Scientist: The starting design is an antibody Fv, with heavy chain HC and light chain LC: VH: EVQLVESGGGLVQPGGSLRLSCAASGFTFRIYFMNWVRQAPGKGLEWVGEIAPKSGGYTTHYAESVKGRFTISRDDSKNSLYLQMNSLKTEDTAVYYCARVPPSDIFFSSNKYNAAPWGQGTTVTVSS VL: DIVMTQTPLSLSVTPGQPASISCKSSQSLLDRFGKSQLNWVLQKPGQSPQRLIYEASNRASGVPDRFSGSGSGTDFTLKISRVEAEDVGVYYCMQLYSLLTFGQGTKLEIK

Its target is a putative bacterial transcriptional regulator: MNDVTFNHYDSANYLKTEEDIAGYLEAVMEEAEDDPVCIARALGVVARARNMSQLARDVGMSRQGLDKALSGDSNPTLGTVLKVAHALGLRMVFVPQDAHAAK

This is the structural model for those sequences.
Amino acid sequence: MNDVTFNHYDSANYLKTEEDIAGYLEAVMEEAEDDPVCIARALGVVARARNMSQLARDVGMSRQGLDKALSGDSNPTLGTVLKVAHALGLRMVFVPQDAHAAK
Amino acid sequence: EVQLVESGGGLVQPGGSLRLSCAASGFTFRIYFMNWVRQAPGKGLEWVGEIAPKSGGYTTHYAESVKGRFTISRDDSKNSLYLQMNSLKTEDTAVYYCARVPPSDIFFSSNKYNAAPWGQGTTVTVSS
Amino acid sequence: DIVMTQTPLSLSVTPGQPASISCKSSQSLLDRFGKSQLNWVLQKPGQSPQRLIYEASNRASGVPDRFSGSGSGTDFTLKISRVEAEDVGVYYCMQLYSLLTFGQGTKLEIK
């Protein structure tokens, strides 16, 4: 699958289970928590690993609109992020940051 | 600082076994593809194999020359990569390096993580 | 497998002069994000390889600006604007688009 498949190192090739997706997103947030472009791109990776067309229907968007929103070329709205997360079976939470590593 | 430290090399007879380790630090190990690369004396760099991150089901791939004899594993809780080498041959004599490869979707415009460091390697000598 | 072809395989340079190394891949290394997955690595005598260039043109941290990479897709070039004695060693290109493969290496010597 050379033309329509991702390159070998594209994470979308490998996200098979919910555990895979959760672990991927957790690691991306650890590496890039203050980079909204990277976060949007990561959700796009998960969407591509799933069924982009079904996800678009679940969130009330066209497939092309969802793909663009999650491309990492623009910041999606918080509403879009919440809809996508919910449709993926994810819940957004706020966790207090640790002010000192010595705890 | 990103570091990769290989260990476990030594002298072994043909047919023997060795287990190499690679200790990683300074990055989120569990998101990276990890690879073993070797260099025989006086030769160029040769890919040995890879293991995908957990999100890739820990899928492994091997160079044809080692397939069936070598097994790659990882322990993400210890930030460690392993190479189990069985049925060793004299042509397996080399310095062994571990290398990380980021997923292509993980890039930062000026981040040093995109150009993975190389460790010092660990030497495996297979001779009778 | 993606075949990487380096030219020249050896290069002898007077200190202070430029050097140029070519690397060609058997297929495009350009990913969906517009990045060419091509690294340059230097192995100095008796040392492990060290990173120089990632994604075809980005210098790794601590690499002097006399090193530059260019190219996209299948054709790549590493240039050293002024070769210094410390630059001797073997230069490898490597692709990270698929399962890792390496060029044959280019040995750089000072004459």
């Amino acid at each position: 699958m050379n033309d329509v498949t991702f390159n070998h190192y594209d994470s979308a090739n490998y996200l098979k289970t919910e555990e895979d997706i959760a672990g991927y997103l957790e690691a991306v947030m650890e590496e890039a928590e203050d980079d909204p472009v990277c976060i949007a791109r990561a959700l796009g990776v998960v969407a591509r690993a799933r069924n982009m067309s079904q996800l678009a229907r679940d969130v009330g968007m066209s497939r092309q609109g969802l793909d663009k929103a999650l491309s990492g070329d623009s910041n999606p709205t918080l509403g879009t992020v919440l809809k996508v997360a919910h449709a993926l079976g994810l819940r957004m939470v706020f966790v207090p940051q640790d002010a000192h590593a010595a705890k | 600082e990103v570091q990769l430290v290989e260990s476990g090399g030594g002298l072994v007879q043909p047919g023997g076994s060795l287990r190499l380790s690679c200790a990683a630090s300074g990055f989120t190990f569990r998101i990276y593809f990890m690879n073993w690369v070797r260099q025989a004396p006086g030769k160029g760099l040769e890919w040995v194999g890879e293991i995908a991150p957990k999100s890739g089901g820990y899928t492994t791939h091997y160079a044809e020359s080692v397939k069936g004899r070598f097994t790659i594993s990882r322990d993400d809780s210890k930030n460690s990569l392993y190479l189990q080498m069985n049925s060793l041959k004299t042509e397996d004599t080399a310095v062994y390096y571990c290398a990380r490869v980021p997923p292509s979707d993980i890039f930062f415009s000026s981040n040093k993580y995109n150009a993975a460091p190389w460790g010092q390697g660990t030497t495996v000598t297979v001779s009778s | 497998d993606i075949v990487m072809t380096q030219t020249p395989l050896s290069l002898s340079v007077t200190p202070g002069q430029p050097a140029s190394i070519s690397c060609k891949s058997s297929q495009s290394l350009l990913d969906r994000f517009g990045k060419s997955q091509l690294n340059w690595v230097l192995q100095k005598p008796g040392q492990s390889p060290q990173r120089l260039i990632y994604e075809a043109s980005n210098r790794a941290s601590g690499v002097p600006d006399r090193f530059s990479g260019s190219g996209s897709g299948t054709d790549f070039t590493l240039k050293i604007s002024r070769v210094e004695a410390e630059d001797v060693g073997v230069y490898y290109c490597m692709q990270l688009y698929s399962l890792l493969t390496f060029g044959q290496g280019t040995k750089l010597e000072i004459k």

Numbering runs sequentially along each chain. How does the antibody sit?

Colleague: These structures and binding effects, however plausible, are computed rather than measured. HC F33, E50, V101 and S104 gather around the target's N7–Y9 loop. HC T28, R30 and I31 lie along the target helix spanning Y24 to E31, while LC R32 and F33 meet target R48 and R41, respectively.

Scientist: Will the target be bound less tightly after HC A52P, G57T and S104A?

Colleague: No, more tightly, the prediction says, so this becomes the running best. HC P52 reaches target Y14, which alanine did not. HC A104 gives up serine's hydrogen bond to target N7, but keeps the backbone bond to target Y9 and now rests against that residue. HC 57 makes no lasting contact either way. Better packing on the two tyrosines may help, but no mutation can be credited alone.

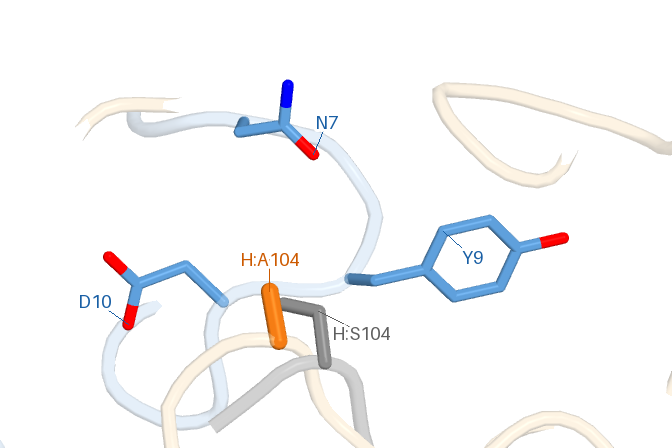
HC S104A, with the old side chain gray, the new one orange, and target N7, Y9 and D10 blue. Dashes in these pictures mark polar contacts in a single prediction; a bond that most other predictions lack is treated as absent in the text.

Scientist: Claim: the variant with HC F33L, HC S55T and LC R32F binds better than the running best. Agree or disagree?

Colleague: Disagree; it is predicted to bind far worse. HC L33 touches target Y9 but no longer Y14, and HC T55 loses the hydrogen bond to that Y14's backbone. LC F32 stays against target R48 but cannot keep the salt bridge to target D67. Any of these losses could contribute.

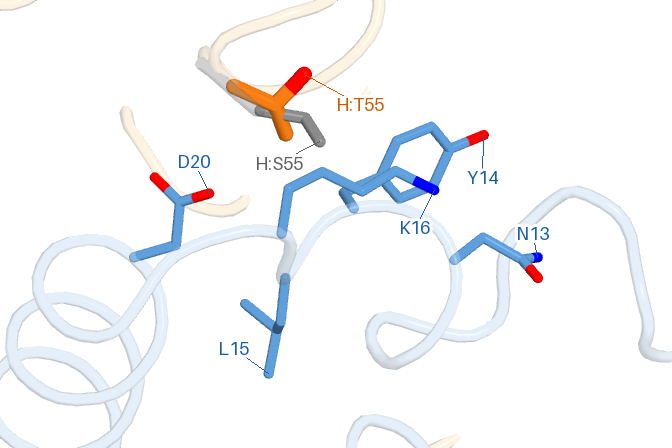
HC S55T beside target Y14, K16 and D20.

Scientist: Categorise HC A116N with LC F33Y: affinity-enhancing, affinity-reducing or affinity-neutral.

Colleague: Affinity-enhancing, as modelled, and both are carried forward. LC F33 only grazes target R41 and R48 in the running best, whereas tyrosine settles against R41. HC I31 also gains contact with target Y24 and V28. HC 116 has no stable contact before or after, so any contribution from it is presumably indirect.

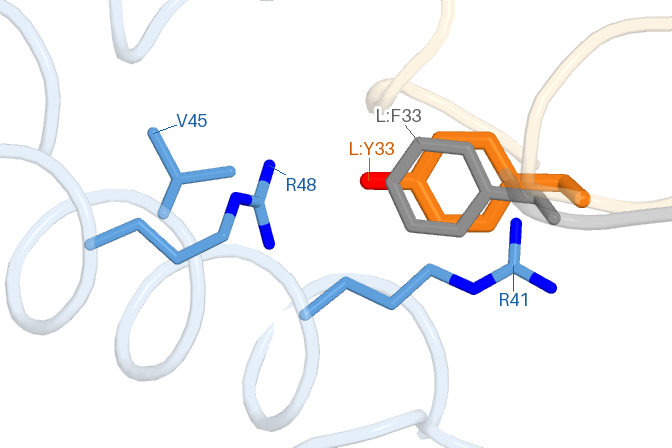
LC F33Y beside target R41, V45 and R48.

Scientist: Will LC R32L and Y97N loosen the hold on the target?

Colleague: No, predicted binding is about equally tight, and the running best stays. LC L32 still touches target R48, shedding both the like-charge pairing there and a salt bridge to target D10. LC N97 hydrogen-bonds to target N7, where tyrosine only brushed the loop. Gains and losses may cancel.

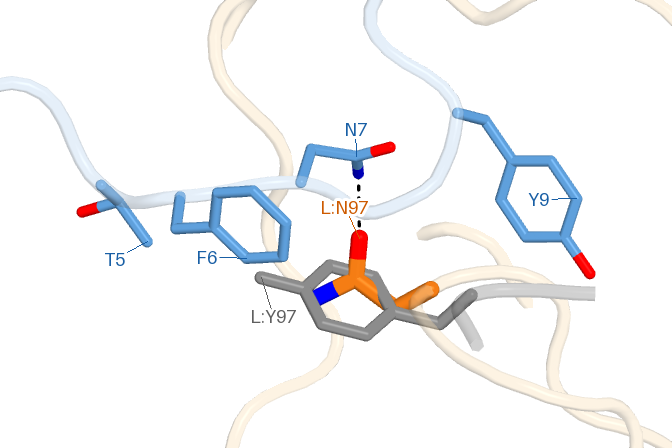
LC Y97N beside target T5, F6, N7 and Y9.

Scientist: Claim: LC S98Y makes a better binder. Do you agree?

Colleague: I disagree; it is computed to be about equal, so serine stays. Tyrosine adds packing against target V4 and H8, to no evident benefit. The hydrogen bond to target Y9 comes from the antibody's backbone and survives the swap.

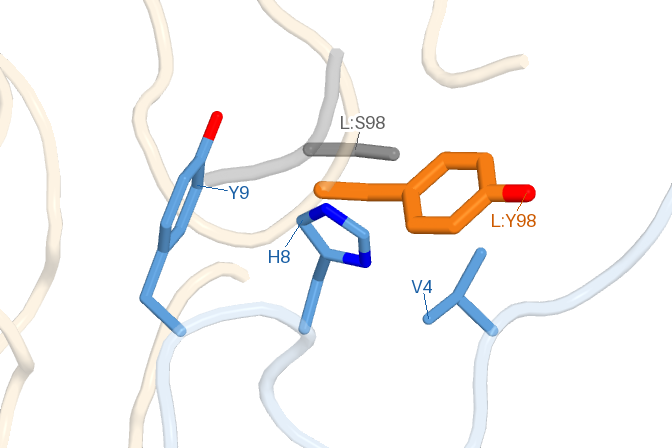
LC S98Y beside target V4, H8 and Y9.

Scientist: How would you categorise HC F33N with F107D?

Colleague: As affinity-reducing in the prediction, so it is set aside. HC N33 loses the ring's contacts with target Y9 and Y14, and HC P52 also leaves that Y14. HC D107 still touches target V37 but brings a negative charge near target D35. Lost packing and repulsion are both plausible causes.

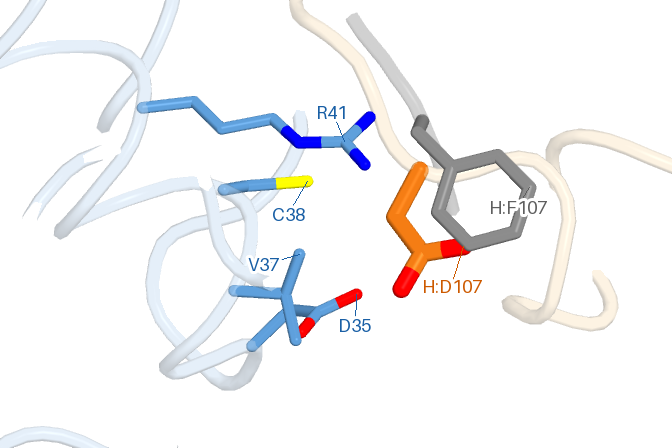
HC F107D beside target D35, V37, C38 and R41.

Scientist: Will the target be held less tightly after HC R30L, HC P52A and LC L96P?

Colleague: Yes, far less tightly by prediction, and the running best stands. HC L30 keeps contact with target A27 but forfeits the salt bridge to target E30. Returning HC 52 to alanine removes its contact with target Y14. LC L96 hardly touched target Y9, though proline there could alter the antibody loop's shape.

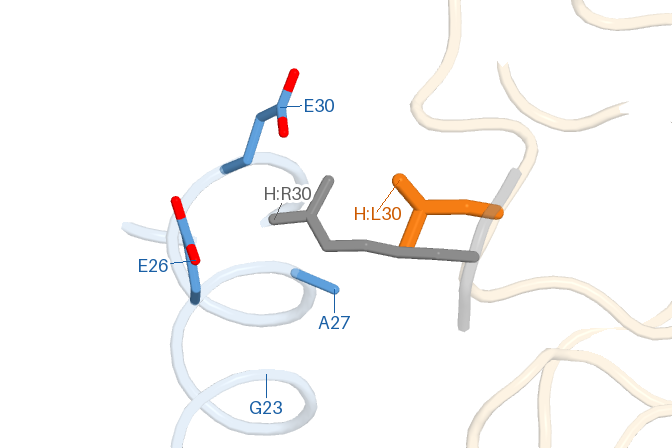
HC R30L beside target E26, A27 and E30.

Scientist: Claim: HC R30S with LC R32S and S98D beats the running best. Agree or disagree?

Colleague: Disagree; its modelled binding is worse, so none is kept. The short serines lose the salt bridges from HC R30 to target E30 and from LC R32 to target D10, and LC Y33 comes away from target R41. LC D98 preserves the backbone bond to target Y9. Both variants lacking HC R30 fare worse, suggesting its bridge matters, though neither isolates it.

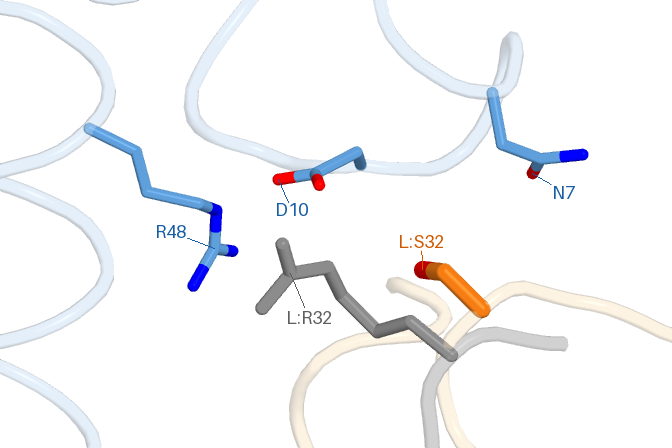
LC R32S beside target N7, D10 and R48.

Scientist: Is HC F107R affinity-enhancing, reducing or neutral?

Colleague: Enhancing, as computed, and it joins the running best. Phenylalanine lay against target V37; arginine instead lies against target Y9, while its backbone hydrogen-bonds to target R41. HC K112 also picks up target E31. This mutation acts alone and earns the credit. It forms no salt bridge, so the benefit may come from how the loop seats.

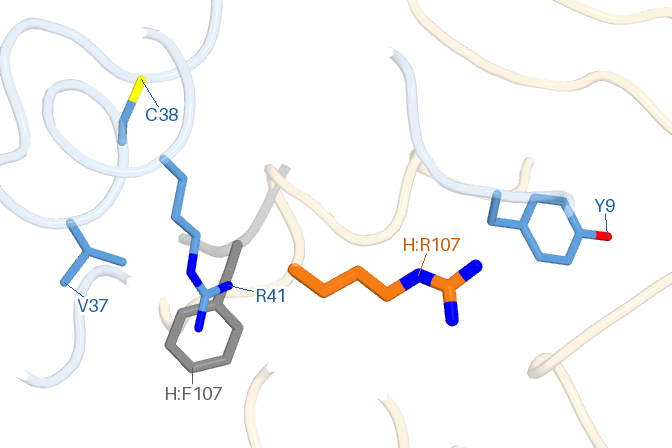
HC F107R beside target Y9, V37, C38 and R41.

Scientist: Will binding be less tight after HC F33Y and LC Y33D?

Colleague: Yes, it is expected to weaken, and both are dropped. HC Y33 retains target Y9, but it and HC P52 lose target Y14. LC D33 gains a salt bridge to target R41, yet surrenders tyrosine's packing on target R41 and S71 and its hydrogen bond to target R48. A new charge pair apparently cannot cover the combined losses.

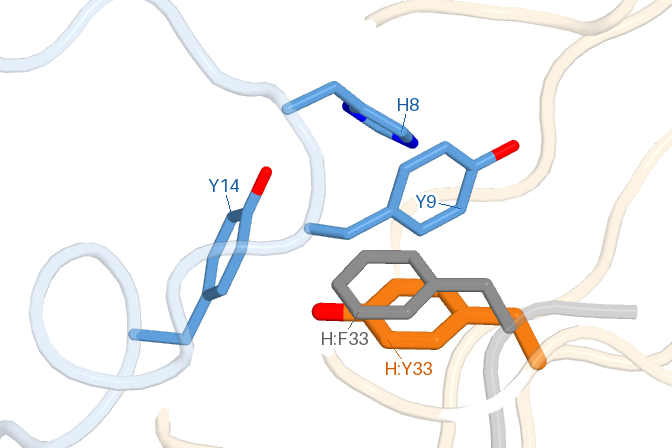
HC F33Y beside target H8, Y9 and Y14.

Scientist: Claim: HC A104V improves on the running best. Agree or disagree?

Colleague: Disagree; predicted binding is about equal, and alanine stays. Valine keeps the backbone bond and packing with target Y9 and also touches target D10. There seems to be room for a slightly larger side chain, but no reward.

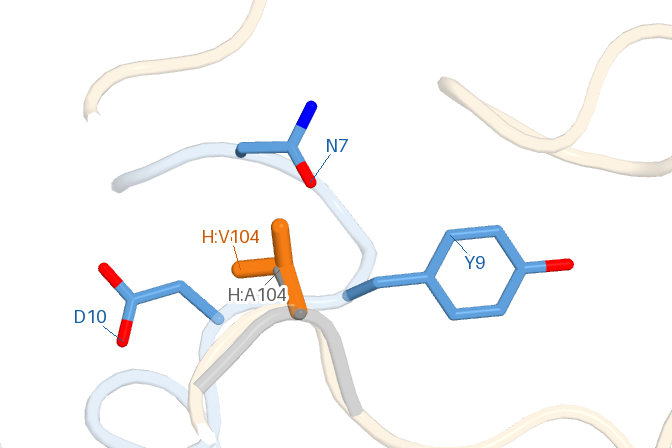
HC A104V beside target N7, Y9 and D10.

Scientist: Which category fits HC K112Y?

Colleague: Affinity-neutral, as modelled, so lysine remains. Tyrosine loses lysine's packing on target E31 and its hydrogen bond to that residue's backbone. Neighbouring HC N111 takes up packing and hydrogen bonding with the same glutamate, which may compensate.

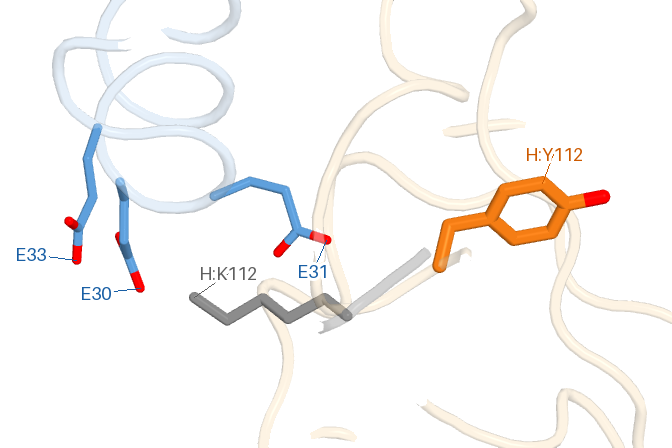
HC K112Y beside target E30, E31 and E33.

Scientist: Will the target be bound less tightly after HC D105E, HC K112R and LC R32S?

Colleague: No, about equally tightly in the prediction, leaving the running best unchanged. HC E105 keeps hydrogen bonds to target S11 and Y24, though not to the S11 backbone. HC R112 adds a salt bridge to target E31, while LC S32 loses those to target D10 and D67. These may offset each other, or each may matter little.

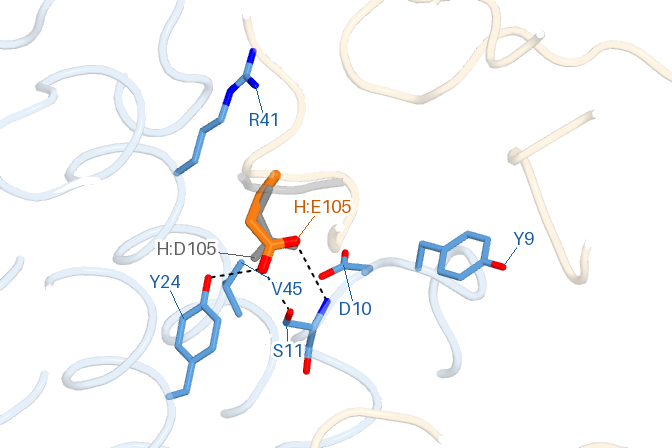
HC D105E beside target D10, S11, Y24, R41 and V45.

Scientist: Claim: HC D105S with LC L100Y is a better binder. Agree or disagree?

Colleague: Disagree; it is predicted to bind worse and is not kept. HC S105 still bonds to target Y24 but loses target S11 and V45, and HC E50 loses its hydrogen bond to target Y9. LC 100 only skims that Y9 with either side chain. The acid's hydrogen bonds may be worth its closeness to negatively charged target D10, though the LC mutation could share the blame.

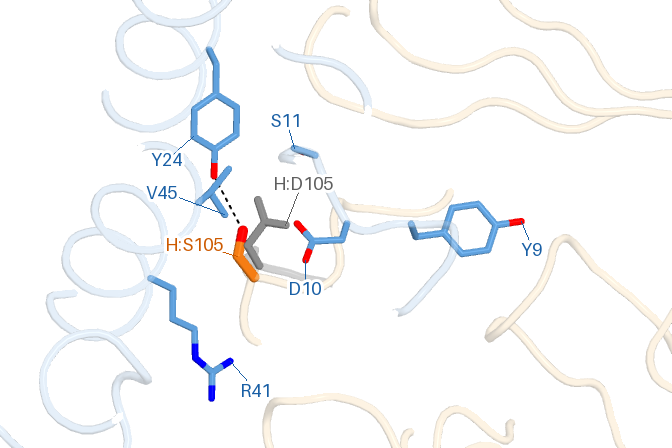
HC D105S beside target D10, S11, Y24, R41 and V45.

Scientist: Which design is best overall?

Colleague: The one carrying HC A52P, G57T, S104A, F107R and A116N with LC F33Y. It is predicted to bind far better than the start, with a confidently modelled interface: VH: EVQLVESGGGLVQPGGSLRLSCAASGFTFRIYFMNWVRQAPGKGLEWVGEIPPKSGTYTTHYAESVKGRFTISRDDSKNSLYLQMNSLKTEDTAVYYCARVPPADIRFSSNKYNANPWGQGTTVTVSS VL: DIVMTQTPLSLSVTPGQPASISCKSSQSLLDRYGKSQLNWVLQKPGQSPQRLIYEASNRASGVPDRFSGSGSGTDFTLKISRVEAEDVGVYYCMQLYSLLTFGQGTKLEIK

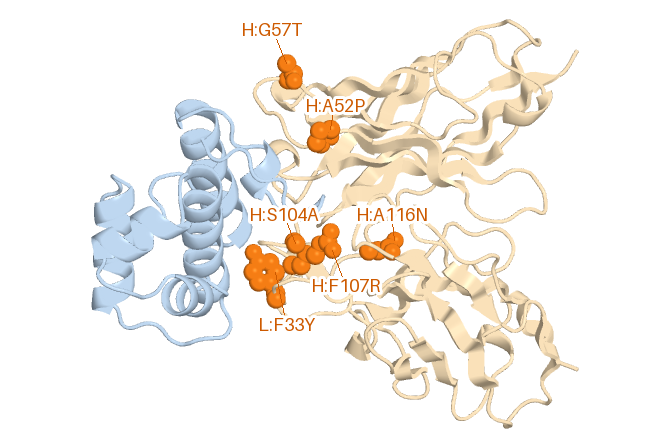
The final complex, with the target pale blue, the binder pale orange and side chains that differ from the start as orange spheres.

Scientist: So what does this target want from a binder?

Colleague: The predictions favor close packing around target Y9 and Y14: phenylalanine at HC 33, proline at HC 52, alanine or valine at HC 104, and arginine at HC 107, the only gain isolated by a single mutation. Around that core, they favor arginine at HC 30 for target E30, an acid at HC 105 for target S11 and Y24, and tyrosine at LC 33 against target R41 and R48.

HC 112 and LC 32, 97 and 98 look more tolerant. Judging from combined mutations, the predictions argue against replacing HC F33, even with tyrosine, removing HC R30, shortening HC 105 to serine, or placing an acid near target D35. Extra contacts alone do not ensure better predicted binding.